Designing a minibinder against a DUF4411 family protein

Our target is a DUF4411 family protein from Bifidobacteriaceae.

Target sequence: MTQPSLMDSPFLIDANCLIEPYNRYYSPQFDLSTPFWRHLHDLVIKGQVAIIDKVRDEVYGHNCPEIDTWLDAVKSIMVACEKEDGIVQAYGTVLNQITRPENGYQLTAALEWADKHIADPWLIATAKFYSGTIVTFEQPQAELDRPWKHPKIPTVASQLSVNTESLFAFMQNVGGF

Starting binder: DEEELMKEVLRKIAERLLEIRMKRSGSSSEEIERLKEKLDSAIDDIDFNGDTDDPVIKILRSL

Every structure and every effect described here is a prediction, and none rests on a binding measurement.

We begin with R21K, and predicted affinity is higher. Position 21 lies in the binder's first helix, where neither arginine nor lysine makes lasting contact with the target. The positive charge is preserved, and the contacts don't explain the gain. Lys21 is carried forward in the running best.

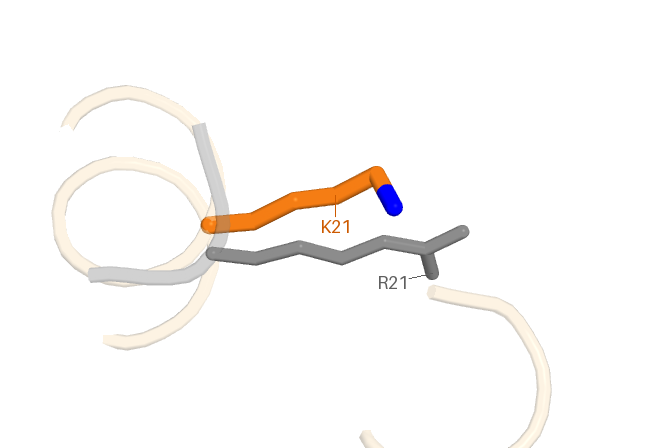
R21K, with no target residue near enough to draw; close-ups show the old side chain in gray, the new one in orange and any target residues in blue. Here and below, any dashes link polar atoms that lie close in one sampled model; the description keeps to bonds found in a majority of the models.

Round two is K12M, which greatly reduces predicted binding. Methionine rests against the target's Leu111, just as this first-helix lysine does. Elsewhere, binder Met6 gains target Leu107, while binder Arg24 loses a hydrogen bond to the backbone of target Glu82. Lysine's charge may matter, but the local contacts offer little explanation. We keep Lys12.

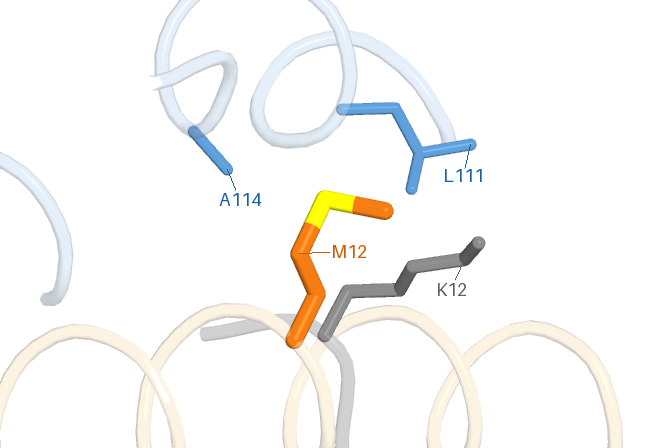
K12M beside the target's Leu111 and Ala114.

Next comes D53E/D54A/P55E, where the binder's loop enters its third helix, and predicted affinity is much lower. Glu53 trades a backbone hydrogen bond for a salt bridge with target Arg100. Ala54, however, loses aspartate's salt bridge to that arginine and its hydrogen bond to target Asn96, and Glu55 finds no partner. Binder Val56 also loses contacts, so the new bridge seems poor compensation for a disturbed network.

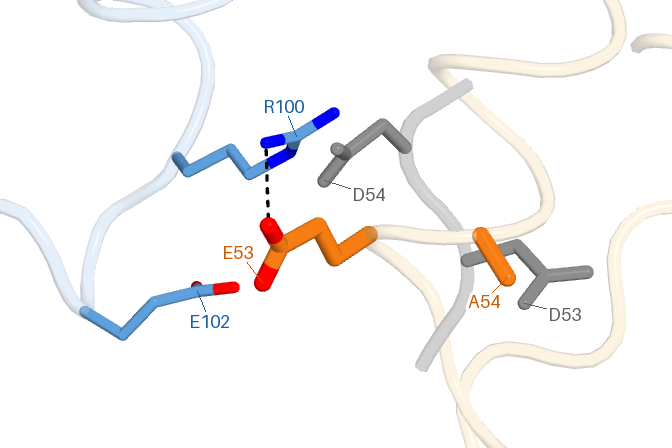
D54A and D53E near target Arg100 and Glu102, with the old binder laid onto the new pose.

I13V/D54G/I57E is predicted to be deleterious. In the first helix, the smaller Val13 still reaches target Leu95. Gly54 only grazes target Asn96 and Arg100, with no side chain to bond to them, and position 57 in the third helix shifts from target Thr93 to Asn96. Losing aspartate's polar bonds is a plausible cost, though we can't separate the three changes.

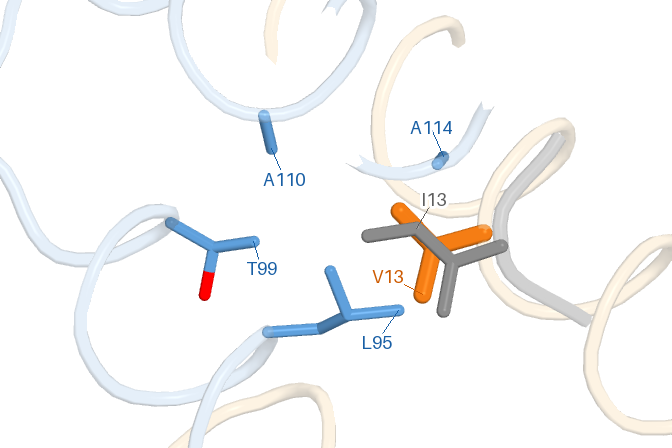
I13V among the target's Leu95, Thr99, Ala110 and Ala114.

With L5V/I20E/D53S, predicted binding is sharply reduced, and the binder can no longer be placed reliably. In the running best, Leu5 meets target Leu107 and Thr108, Asp53 has a backbone hydrogen bond with target Arg100, and Ile20 nestles among target Glu82, Val88, Tyr91 and Trp122. Putting a carboxylate into that largely hydrophobic patch, beside another carboxylate, looks costly, although the other changes may contribute.

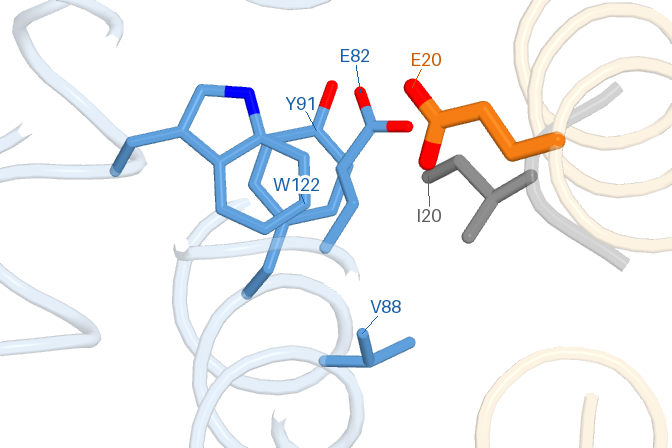
I20E laid onto the earlier design's pose, with target Glu82, Val88, Tyr91 and Trp122.

Round six, V9I/T52Q/D54H, lowers predicted affinity. Ile9 in the first helix reaches target Leu107 as well as Leu111, and Gln52 in the loop gains a backbone hydrogen bond with target Arg100. His54 hydrogen-bonds with target Asn96 and Thr99, but the salt bridge is gone. Binder Leu5 and Ile20 also lose target Thr108 and Tyr91, respectively. Apparently the new contacts are worth less than the old.

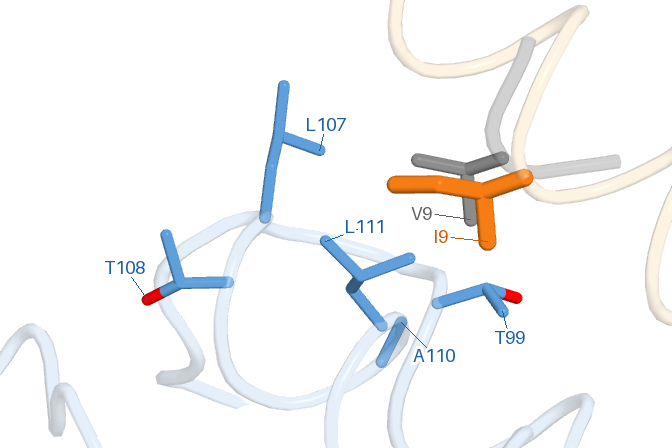
V9I with the target's Leu107, Thr108 and Leu111 among its neighbors.

For L5E/K12R/V56L, predicted binding is reduced. Glu5 keeps target Leu107 but lets go of Thr108, while Arg12 still lies against target Leu111. In the third helix, Leu56 touches target Asn96 but loses valine's backbone hydrogen bond to it, along with the contact to target Gly92. Leucine may be too long to seat the helix closely, though it isn't tested alone.

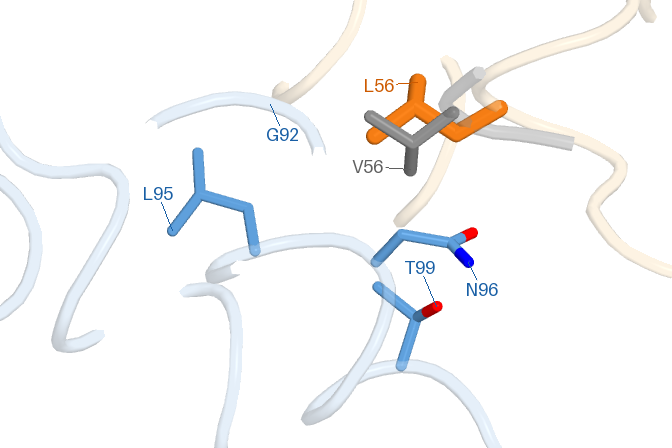
V56L beside the target's Gly92, Leu95, Asn96 and Thr99.

The pair M6I/V56S is predicted to be strongly deleterious. No trustworthy arrangement of the complex emerges, so we can reason only from the old contacts: binder Met6 against target Thr99, and binder Val56 against target Gly92 and Asn96. A branched residue replaces a flexible one, and a small polar residue replaces a hydrophobic one. Either could spoil the fit.

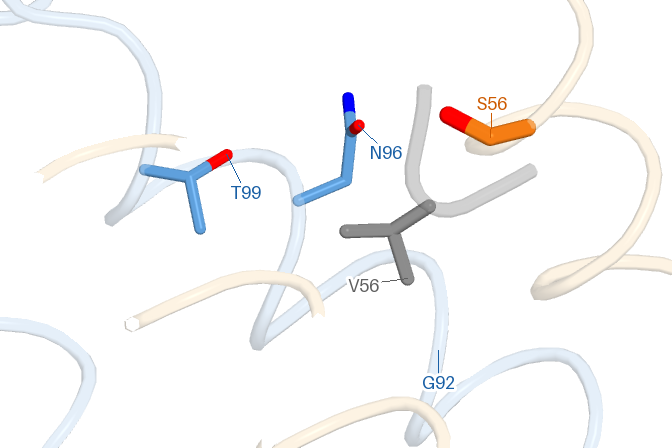
V56S laid onto the earlier design's pose, with target Gly92, Asn96 and Thr99.

A14G leaves predicted binding essentially unchanged. Neither residue at this first-helix position engages the target. Some contacts disappear elsewhere, including binder Arg24's hydrogen bond to target Glu82, which suggests that losing this bond doesn't by itself explain round two. The running best keeps Ala14.

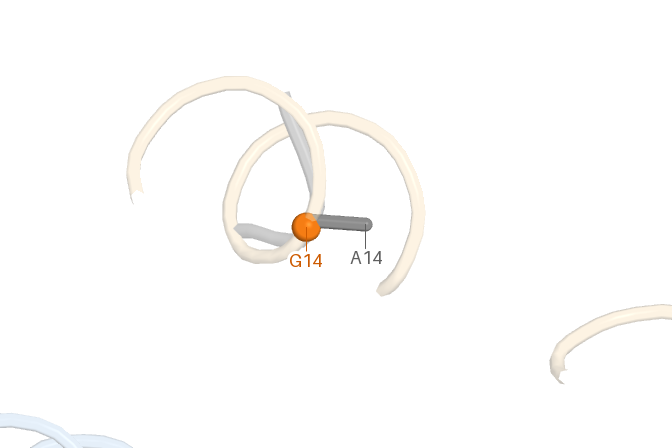
A14G, with no target residue close enough to be drawn.

In round ten we have R16P, and predicted affinity is far lower. The binder's Arg16 forms a salt bridge with target Glu82 and lies against Tyr91 and Lys116, despite the target's positive Lys54 nearby. With proline, there is no dependable bound position. Proline can't supply the charge or the reach, and it lacks the backbone hydrogen that a helix needs, so it probably harms both the interface and the first helix.

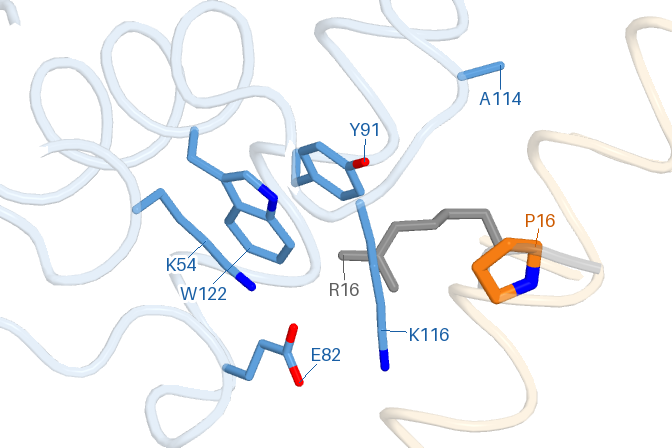
R16P with target residues including Lys54, Glu82, Tyr91 and Lys116.

L5I/V56A gives lower predicted affinity. Ile5 holds on to target Leu107 but not Thr108, and Ala56 drops out of the interface. The binder's Asp54, Ile57 and Leu60 also lose packing against the target helix. Alanine seems too small to stand in for valine, although the change at position 5 may share the blame.

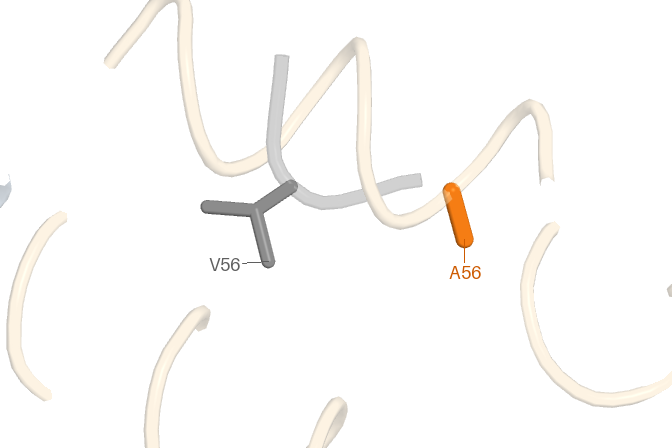
V56A with the old binder laid onto the new pose and no target residue near enough to draw.

Now I57V, for which predicted binding is greatly reduced. The binder's Ile57 leans on target Thr93, whereas valine, one carbon smaller, merely brushes target Asn96. Binder Val56 and Leu60 both lose target Gly92, and Val56 loses its backbone hydrogen bond too. A small trim appears to unsettle the seating of the third helix.

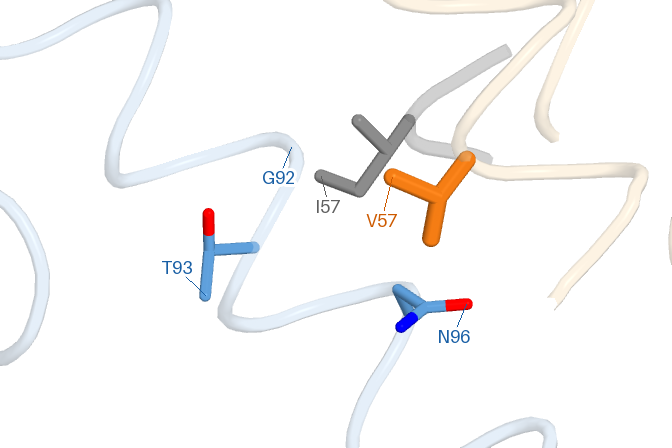
I57V beside the target's Gly92, Thr93 and Asn96.

A42V is predicted to be about neutral. This position is in the binder's second helix, and neither side chain has a persistent partner on the target. Binder Ile57 loses its contact with target Thr93 at no evident cost, so that contact alone seems dispensable. The change isn't carried forward.

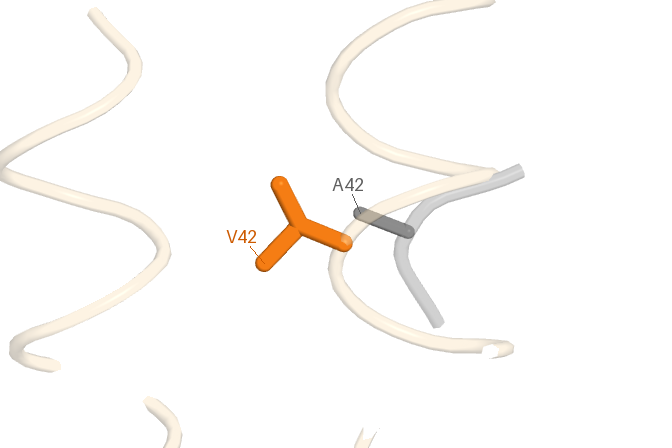
A42V, with no target residue within drawing distance.

Round fourteen takes V56S by itself, and predicted affinity is much lower. Serine gives up valine's contacts with target Gly92 and Asn96. Binder Asp54 loses its hydrogen bond to that asparagine, and binder Leu60 its contact with the glycine. New contacts from binder Leu10 and Leu17 don't make up for it. Alongside the leucine and alanine variants, this suggests that the shallow surface over the target's glycine suits a hydrophobic side chain of valine's size.

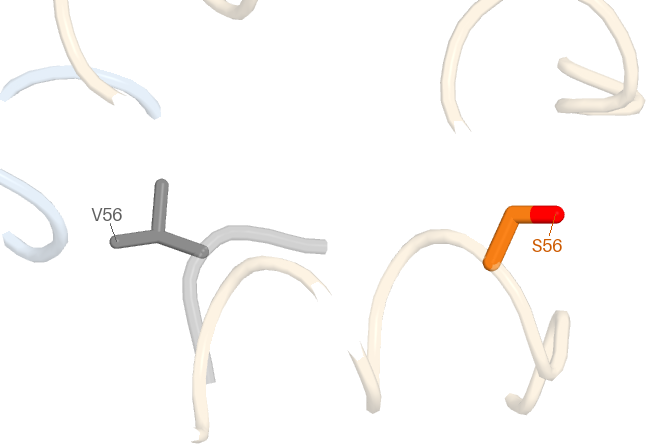
V56S with the old binder laid onto the new pose; no target residue is close enough to appear.

With M6R/A42I, predicted binding is improved. Where Met6 touches target Thr99, Arg6 lies against target Pro101 and Leu107. Arginine's long carbon stem can cover such hydrophobic residues while its charged tip stays in water. Ile42 remains outside the interface and might help the binder's own packing, but we can't apportion the credit. Both changes join Lys21 in the running best.

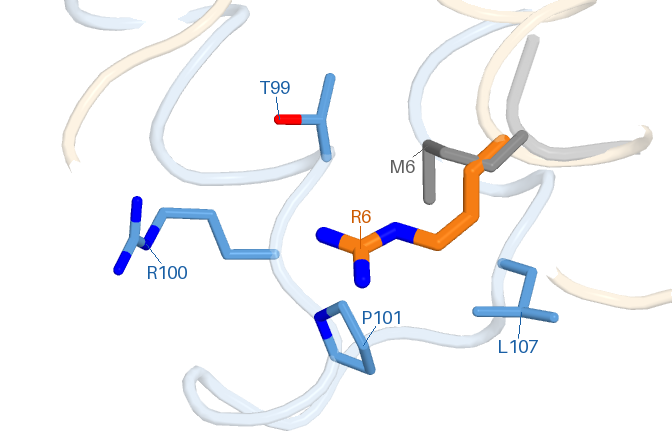
M6R with the target's Thr99, Arg100, Pro101 and Leu107.

L10T/I20Y/R24H, all in the first helix, is predicted to be highly deleterious, and the binder's placement becomes uncertain. In the running best, Leu10 only skims target Thr99, but Ile20 fills the patch by target Tyr91 and Trp122, and Arg24 forms a salt bridge with target Asp85. Tyrosine may be too bulky, and the shorter, mostly neutral histidine is unlikely to keep the bridge. None of these changes is kept.

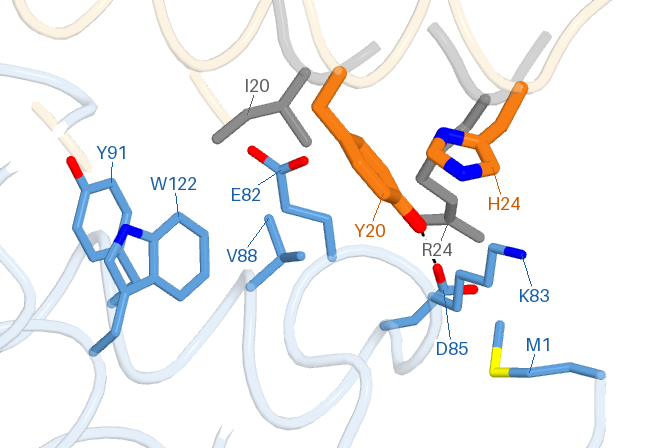
I20Y and R24H laid onto the earlier design's pose, with target residues including Glu82, Asp85, Val88, Tyr91 and Trp122.

Round seventeen is L39I/P55R/I57E, and predicted affinity is higher. Ile39, in the second helix, stays out of the interface. Arg55 gains a backbone hydrogen bond with target Asn96, despite sitting near the like charge of target Arg100. Where Ile57 now hardly reaches the target, Glu57 lies across its Gly92, Thr93 and Asn96 and hydrogen-bonds to the latter two. Binder Asp53 also gains a backbone hydrogen bond with target Asn96, and binder Leu60 moves from target Gly92 to Val88. This polar network plausibly helps, but Glu57 is also part of the losing fourth round, so any benefit may depend on its neighbors. We keep all three changes.

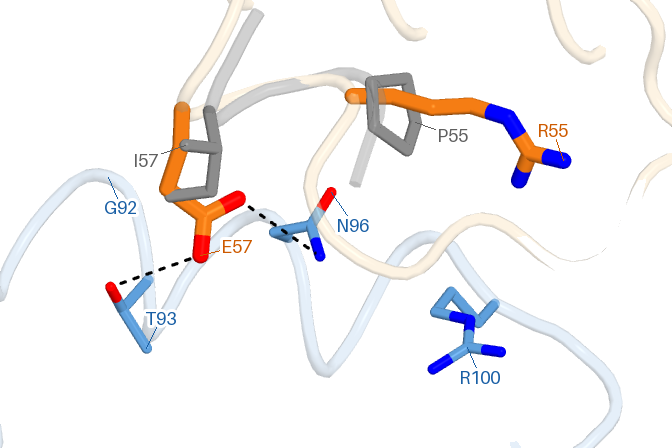
I57E and P55R beside the target's Gly92, Thr93, Asn96 and Arg100.

That makes M6R/R21K/L39I/A42I/P55R/I57E the best design overall, with a confidently modelled interface and much higher predicted affinity than the starting binder.

Final binder: DEEELRKEVLRKIAERLLEIKMKRSGSSSEEIERLKEKIDSIIDDIDFNGDTDDRVEKILRSL

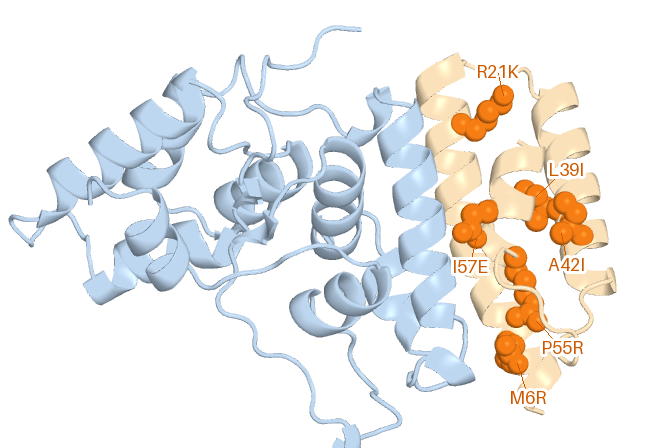
The whole final complex, with the target in pale blue, the binder in pale orange and the side chains that differ from the start as orange spheres.

So what does this target want? Along the binder's first helix, the predictions favor hydrophobic residues of moderate size: Leu5 and Val9 against the target's Leu107, Thr108 and Leu111, Ile13 against its Leu95, Leu17 against its Tyr91, and Ile20 by its Tyr91 and Trp122. Around these they favor long, positive side chains, with Arg16 and Arg24 pairing with target Glu82 and Asp85, Lys12 lying along target Leu111, and Arg6, tested only alongside Ile42, covering target Pro101 and Leu107.

In the binder's loop and third helix, the predictions favor valine at 56 over target Gly92, flanked by hydrogen-bonding partners for target Thr93 and Asn96, as in the combination that includes Arg55 and Glu57. Binder Asp54 looks worth keeping, although it is only ever replaced along with other changes and isn't among the main contacts in the final model.

The predictions argue most directly against methionine at binder position 12, proline at 16, serine at 56 and valine at 57. With less certainty, because the changes come in groups, they also discourage an acidic or bulky residue at 20, replacing Leu5, and making Val56 either larger or smaller.